Reshaping a nanobody against a bacterial CoA-binding domain protein

The starting design is a 126-residue nanobody that sits against a largely helical patch of its target, a bacterial CoA-binding domain-containing protein. All structures and binding outcomes described here are computational predictions, not experimental measurements.

Target sequence: MKEYTLVMGASENVQRYSNMAVRKLLNYNHKVKAFGNREGEINSVAITKDLIPYTDIDTITLYLNPTNQKPFYDYILGLNPRRVIFNPGTENRELQGKLKNAGIEYEEACTLVLLSINKY

Starting nanobody: QVQLVESGGGLVQAGDSLRLSCAASGRTSDVDLMAWFRQAPGKEREFVAAIDFIFRMTYYADSVRGRFTISKDNAKNTVNLRMNSLKSEDTAIYYCAADDPDSEGNSSEVNGFGYWGQGTQVTVSS

In silico complex, binder last:
């Protein structure tokens, strides 16, 4: 069963929305994997720089701008999540087109808000 | 401390429109998210609509999408809910809620909101 949220663009900087998202997801009892430019840790969740071929990702939440998403199109599609969330500033019609063609759901929303309103 | 006061509730007929307002006062500068919830008799409180002040994004429950509109009036520090095409199923007490900036998604808080108004009754008769 796919249960994990993958946070792409994770950072140890507590001022970044991706950091807040990891912490809030954990507080709402979601399972979290984190990927980012620098290895690190957020509340015992390791941030990896490696493109690990996970088999259990339900949701990918993007904290990468469209330019920085480009190297990861195949990785994202290959993880085959149920959905991809485009947080504000990450909207990308090119990737959204590829997701649609692959039958992967997507939405443009703030992950922190979705958690707050119980729509995550 | 944030205080929220709802107004605009009342008795209307199915198909009518109604506008709810939520006035926020106190330490409002740190509030980034405000929402409307509702609770019908014998049911749990449910999400209706939310507006994010940072990115100005709006969110709606499926049952109200296309009929309800949430907006913010910055000049009056109020959040409004315009409700069109009202149905008997919309009968409920409507609550305004605001995020608590010191809460980081504590699962013990109701949907991540720390501040709540007293509620305003909306009754839709057929």
């Amino acid at each position: 069963m796919k249960e994990y949220t993958l946070v792409m663009g994770a950072s140890e900087n507590v001022q970044r929305y991706s950091n807040m998202a990891v912490r809030k997801l954990l507080n709402y009892n979601h399972k979290v994997k984190a990927f980012g430019n620098r290895e690190g840790e957020i509340n015992s969740v390791a941030i990896t720089k490696d493109l690990i071929p996970y088999t259990d990702i339900d949701t990918i939440t993007l904290y990468l701008n469209p330019t920085n998403q480009k190297p990861f199109y195949d990785y994202i599609l290959g993880l085959n999540p149920r959905r991809v969330i485009f947080n504000p500033g990450t909207e990308n019609r090119e990737l959204q087109g590829k997701l649609k063609n692959a039958g992967i759901e997507y939405e443009e929303a703030c992950t922190l808000v979705l958690l707050s309103i119980n729509k995550y | 401390q944030v205080q929220l006061v709802e107004s605009g509730g009342g008795l209307v007929q199915a198909g009518d429109s109604l506008r709810l307002s939520c006035a926020a006062s106190g330490r409002t500068s740190d509030v980034d998210l405000m929402a409307w919830f509702r609770q019908a008799p014998g049911k749990e409180r449910e999400f209706v609509a939310a507006i994010d002040f940072i990115f100005r994004m709006t969110y709606y429950a499926d049952s109200v999408r296309g009929r309800f509109t949430i907006s913010k009036d910055n000049a009056k520090n109020t959040v409004n809910l315009r409700m069109n095409s009202l149905k008997s199923e919309d009968t409920a007490i409507y609550y305004c809620a605001a995020d608590d900036p010191d809460s980081e998604g504590n699962s013990s808080e109701v949907n991540g909101f720390g501040y709540w108004g007293q509620g305003t009754q909306v009754t839709v008769s057929s």

Residues are numbered sequentially along each chain, not by an antibody scheme. In the binder's CDR2 loop, Ile54 and Phe55 rest against target Tyr17, while Phe55 and Met57 meet target Pro88. Binder Tyr59 lies across target Ala109, Val113, Leu114 and Ile117 and hydrogen-bonds to the backbone of Cys110. Leu33 in CDR1 touches target Val113, and framework Phe47 reaches target Ile117 and Lys119. In CDR3, Phe113 meets target Ser116 and Ile117, and the backbone of Glu104 hydrogen-bonds to target Asn27.

The first binder mutant, Pro101→Ile, is strongly favored by the calculation. Proline makes no steady contact, whereas isoleucine settles against target Leu112 and Val113 and forms a backbone hydrogen bond with Lys24. The branched side chain probably covers a hydrophobic patch that was left open, and losing proline's ring may let the loop adjust. This mutant becomes the current lead, the design on which new mutants are built and against which they are judged.

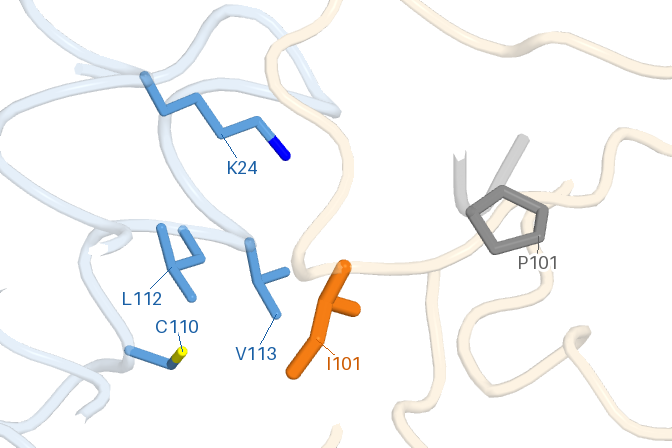
Pro101→Ile, with the old binder laid onto the new pose, the old side chain in gray, the new in orange, and target Lys24, Cys110, Leu112 and Val113 in blue. Each close-up shows one of several predicted models, with close polar atoms joined by dashes; only those that persist from model to model count as bonds in the text.

Phe55→Ile is predicted to be highly deleterious. In the lead, the phenyl ring contacts target Tyr17, Pro88 and Cys110, but with isoleucine the model cannot place the binder reliably. Hydrophobicity alone seems a poor substitute for a broad, flat ring.

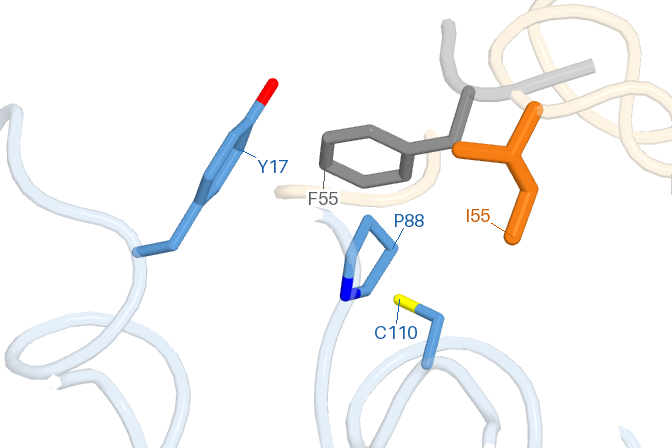
Phe55→Ile beside target Tyr17, Pro88 and Cys110.

Ile54→Leu + Ser107→Gly is predicted to be neutral and is not kept. Leucine only grazes target Tyr17, where isoleucine sat more firmly, and position 107 stays at the fringe near target Asn27. Neither original side chain looks essential.

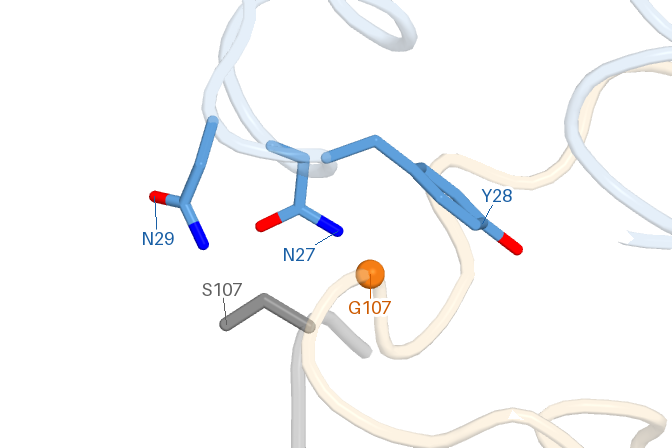
Ser107→Gly near target Asn27, Tyr28 and Asn29.

Asp52→Met + Asp100→Asn + Ile101→Leu is disfavored by the calculation. Methionine gains contact with target Cys110 and Val113, and leucine still meets Leu112 and Val113. However, the backbone bond from position 101 to target Lys24 disappears, as does position 100's faint contact there. Binder Phe47 also loses target Lys119, and Phe55 loses target Cys110. These losses may outweigh the gain, though no single mutation can be blamed.

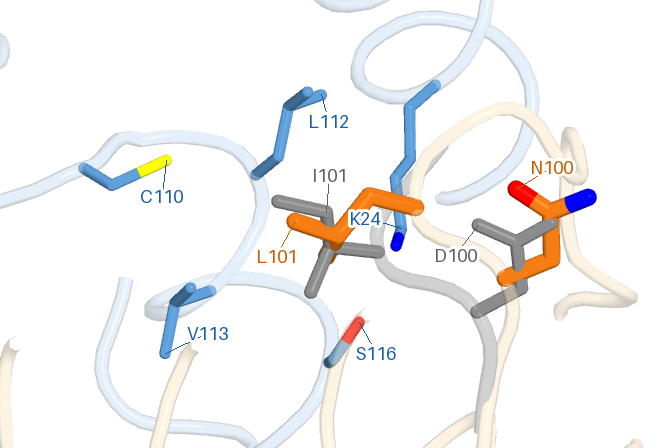
Ile101→Leu and Asp100→Asn with target Lys24, Cys110, Leu112, Val113 and Ser116.

Phe55→Gln is much less likely to bind, by the model. Glutamine still reaches target Pro88 and Cys110 but loses Tyr17, which suggests that contact between the aromatic rings is an important part of what phenylalanine provides.

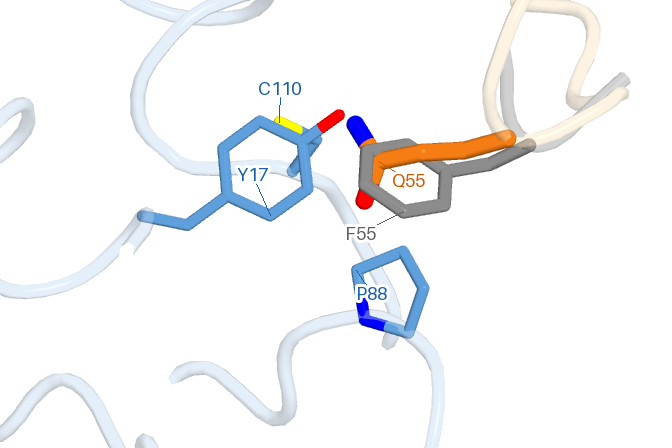
Phe55→Gln beside target Tyr17, Pro88 and Cys110.

Asn111→His makes no real difference to the calculation. Asparagine skims target Tyr28, Ser116, Ile117 and Asn118, and histidine is just as loosely placed near Ile117 and Asn118. The lead stays as it is.

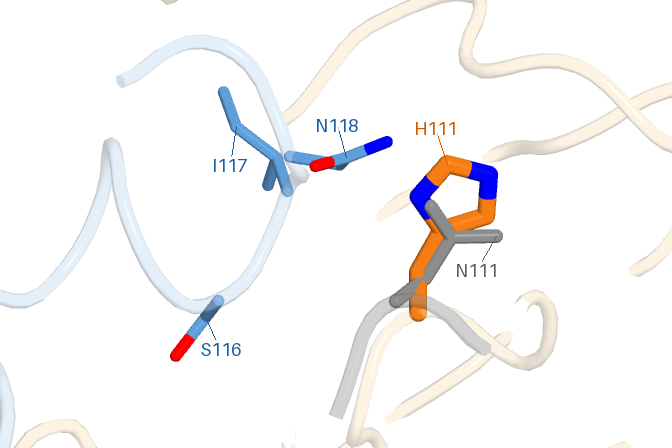
Asn111→His near target Ser116, Ile117 and Asn118.

Phe55→Thr + Ser107→Arg is strongly disfavored by the calculation. The small threonine keeps target Pro88 but gives up Tyr17 and Cys110, while arginine finds no lasting partner. Given the earlier mutants at position 55, the missing ring is the likelier cause.

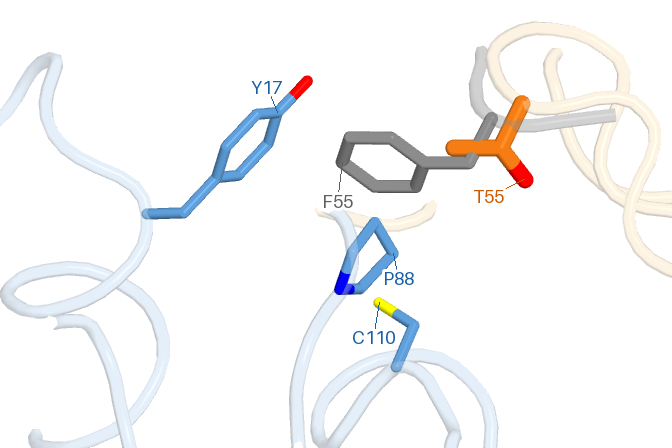
Phe55→Thr beside target Tyr17, Pro88 and Cys110.

Tyr59→Thr is predicted to be severely deleterious, and no convincing complex emerges. Tyrosine spans the nonpolar surface of target Ala109, Val113, Leu114 and Ile117 while bonding to the Cys110 backbone. Threonine also has a hydroxyl, but is presumably too short to do both jobs.

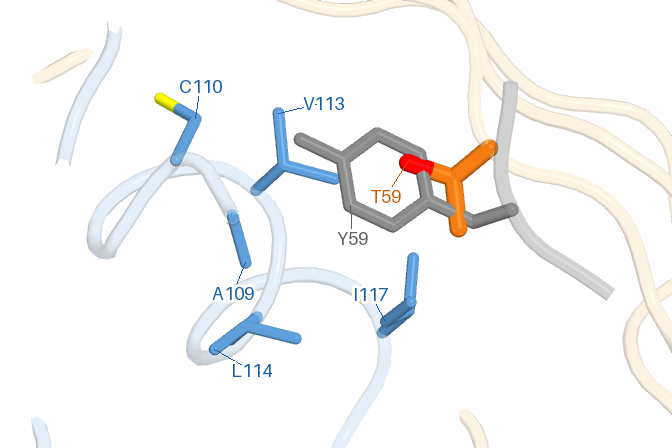
Tyr59→Thr with target Ala109, Cys110, Val113, Leu114 and Ile117.

Ile101→Phe + Gly112→His is about as likely to bind as the current lead, by the model. Phenylalanine keeps isoleucine's contacts and adds target Cys110. Histidine lies against target Tyr28 and Ser116, which glycine only brushed, and binder Asp99 gains a salt bridge to target Lys24. Meanwhile, binder Tyr59 loses target Ala109. A busier interface need not give a better prediction, and the pair is not kept.

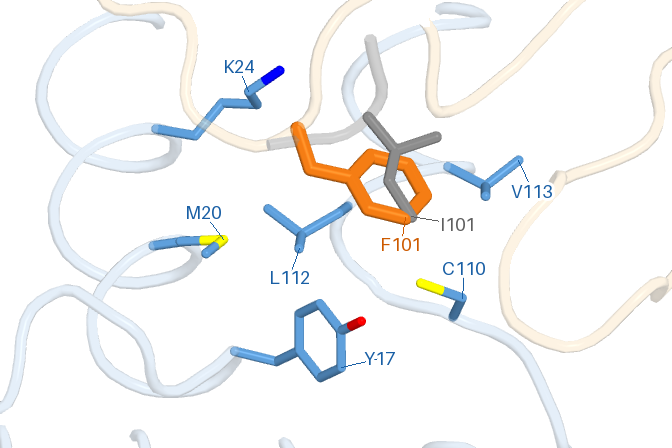
Ile101→Phe among target Tyr17, Met20, Lys24, Cys110, Leu112 and Val113.

For Tyr59→Ser + Gly112→Glu + Phe113→Leu, the predicted effect is highly deleterious. The mutant has no dependable pose from which to read contacts. Losing Tyr59 may be enough, but the binder also gives up the ring facing target Ser116 and Ile117 and acquires a charge next to it.

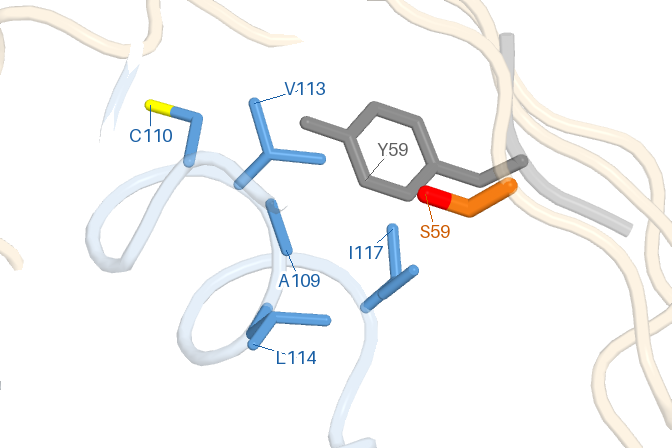
Tyr59→Ser with target Ala109, Cys110, Val113, Leu114 and Ile117.

Leu33→Lys + Ile54→Arg is far less likely to bind, by the model, which finds no clear way to seat it. The original side chains lie against target Val113 and Tyr17, respectively. Long, positively charged replacements are plausibly costly to bury there, although their separate effects are unknown.

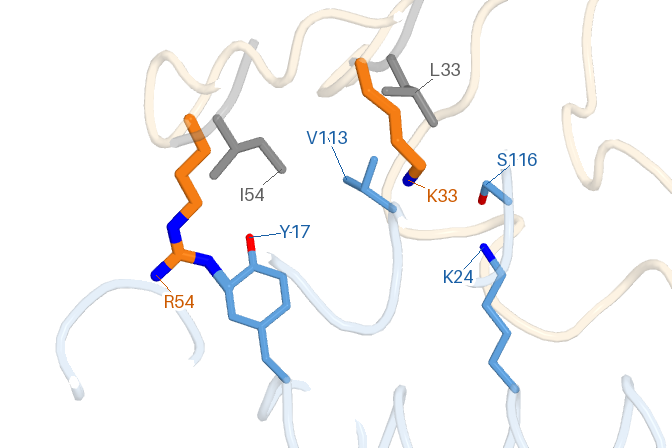
Leu33→Lys and Ile54→Arg with target Tyr17, Lys24, Val113 and Ser116.

Leu33→Gly + Tyr59→Ile + Asp100→Tyr is heavily disfavored by the calculation, and its placement is uncertain. Glycine removes a side chain that covered target Val113, isoleucine cannot supply Tyr59's hydrogen bond, and the new tyrosine adds bulk near target Lys24. The result fits a need for Tyr59 without isolating it.

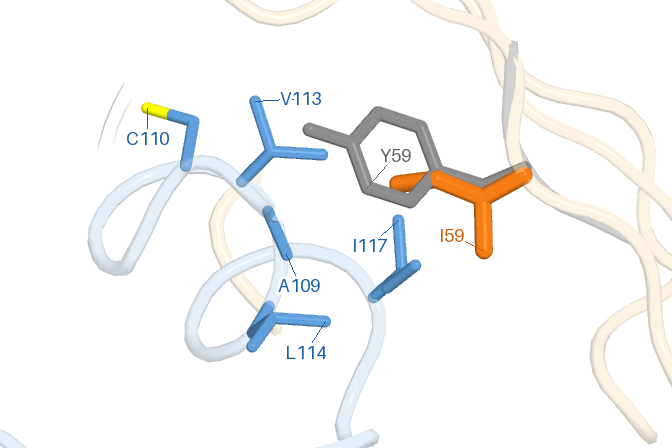
Tyr59→Ile, laid onto the earlier design's pose, with target Ala109, Cys110, Val113, Leu114 and Ile117.

Ser107→Arg alone is predicted to be neutral. Like serine, arginine makes only glancing contact around target Asn27. This strengthens the case that Phe55→Thr caused the drop when the two were combined.

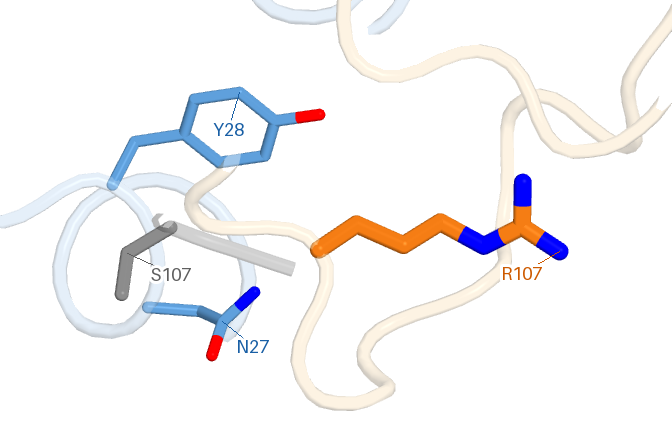
Ser107→Arg near target Asn27 and Tyr28, with the old binder laid onto the new pose.

Glu104→Gln + Val110→Gly is predicted to be beneficial. In the lead, glutamate forms a salt bridge with target Arg23 and a backbone hydrogen bond with Asn27, whereas glutamine simply rests against Asn27. Glycine brushes target Asn118, where valine had no regular contact. These contacts do not explain the gain, and neither mutation can claim it alone. Both join Ile101 in the current lead.

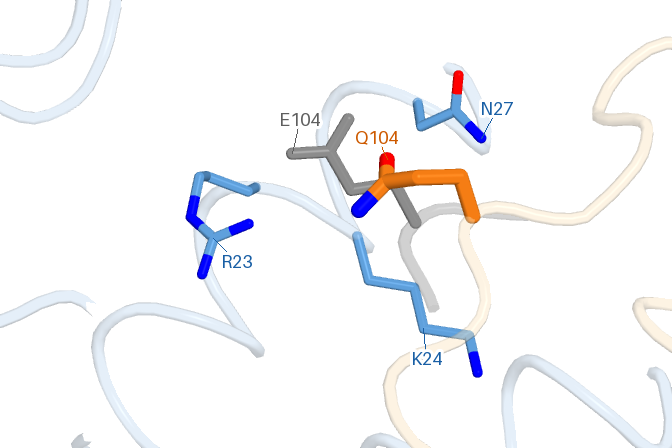
Glu104→Gln beside target Arg23, Lys24 and Asn27.

Glu109→Gly + Asn111→Thr is neither favored nor disfavored by the calculation. Position 109 stays off the target, and threonine skims target Tyr28 and Ser116 much as asparagine does. Binder Gln104 picks up contact with target Arg23, but the lead is unchanged.

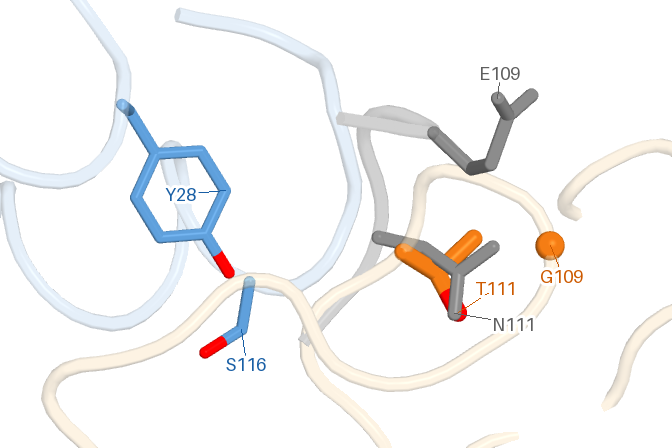
Asn111→Thr and Glu109→Gly with target Tyr28 and Ser116.

With Gly105→Tyr + Ser108→Asp, the predicted effect is neutral. Position 105 goes from light contact to a backbone hydrogen bond with target Tyr28, binder Asn106 bonds to the backbone of target Asn27, and position 108 remains unengaged. The new bonds may merely replace bonds to water, and the pair is not carried forward.

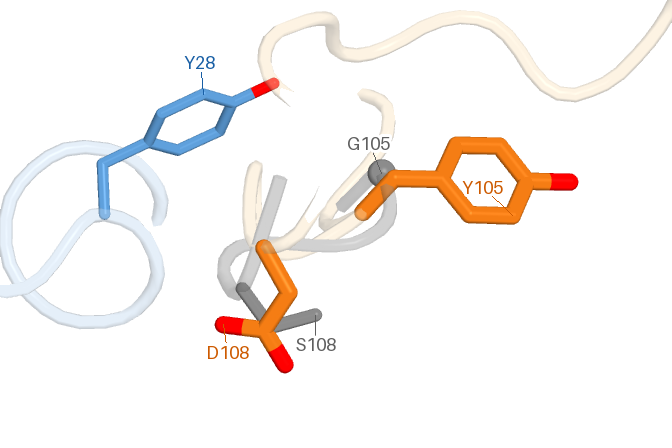
Gly105→Tyr and Ser108→Asp with target Tyr28.

Ile54→Trp + Asn111→Met is much less likely to bind, by the model. The contacts offer little explanation: in both the current lead and the mutant, position 54 only grazes target Tyr17, and position 111 only grazes Tyr28 and Ser116. Since 111 has tolerated histidine and threonine, the bulky tryptophan next to binder Phe55 is a reasonable but unproven suspect.

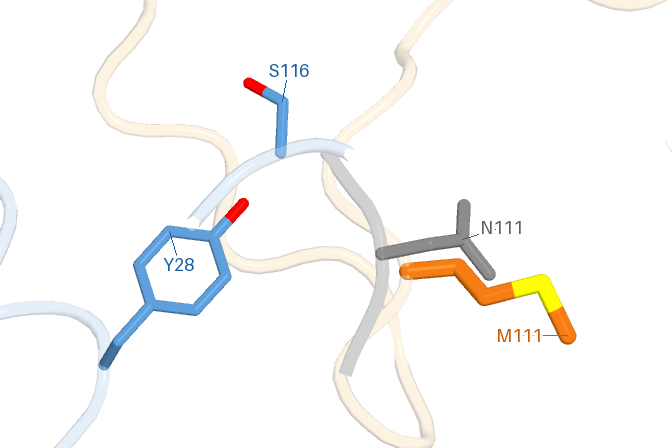
Asn111→Met near target Tyr28 and Ser116.

Ser103→Lys + Glu109→Gly + Asn111→Thr is favored by the calculation and becomes the current lead. The latter two mutations were neutral on the same lead, so lysine appears to make the difference, at least in their company. The contacts do not show why. Lysine keeps serine's backbone hydrogen bond to target Lys24, and the added contact between binder Gln104 and target Arg23 also arose without it.

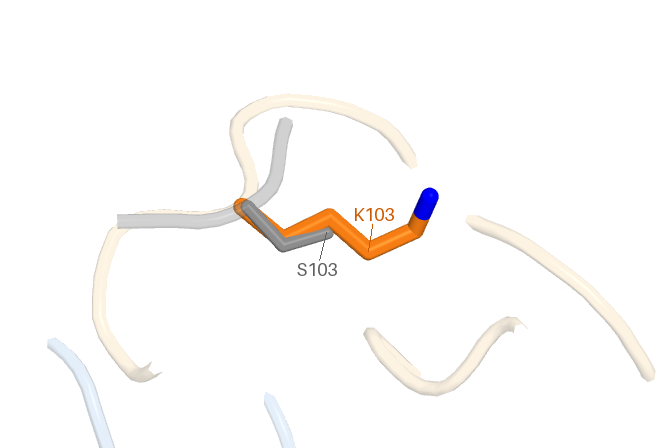
Ser103→Lys, with no target residue close enough to be drawn.

This mutant is the best design overall, with a confidently modelled interface and far better predicted binding than the start. It carries Pro101→Ile + Ser103→Lys + Glu104→Gln + Glu109→Gly + Val110→Gly + Asn111→Thr, all in CDR3.

Final nanobody: QVQLVESGGGLVQAGDSLRLSCAASGRTSDVDLMAWFRQAPGKEREFVAAIDFIFRMTYYADSVRGRFTISKDNAKNTVNLRMNSLKSEDTAIYYCAADDIDKQGNSSGGTGFGYWGQGTQVTVSS

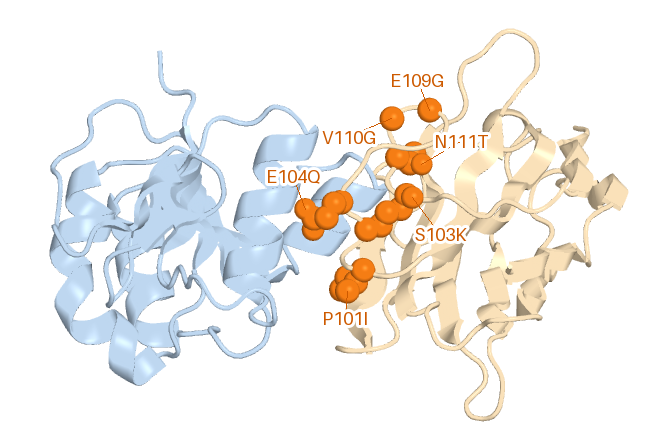
The final complex, with the target in pale blue, the binder in pale orange, and side chains that differ from the start as orange spheres.

For this target, the predictions favor a hydrophobic interface built around aromatic residues in the binder's CDR2. Phe55 supplies a ring against target Tyr17, Pro88 and Cys110, and Tyr59 covers the helical face at target Val113, Leu114 and Ile117 while bonding to the Cys110 backbone. Binder Leu33, Phe47, Met57 and Phe113 extend this surface, though none is tested alone. Position 101 suits a sizeable hydrophobic residue facing target Val113, with its backbone bonded to Lys24. Isoleucine does this, and phenylalanine appears tolerated.

Beside that core, the predictions favor a polar CDR3 edge along target Arg23, Lys24, Asn27 and Tyr28, with Lys103 and the pairing of Gln104 with Gly110 in the binder. Positions 107 and 111 accept some variety, and extra contacts at this rim do not reliably help. The changes to avoid are smaller, nonaromatic residues at 55 or 59 and, on the weaker evidence of combined mutations, charge or a missing side chain at 33 and charge or great bulk at 54.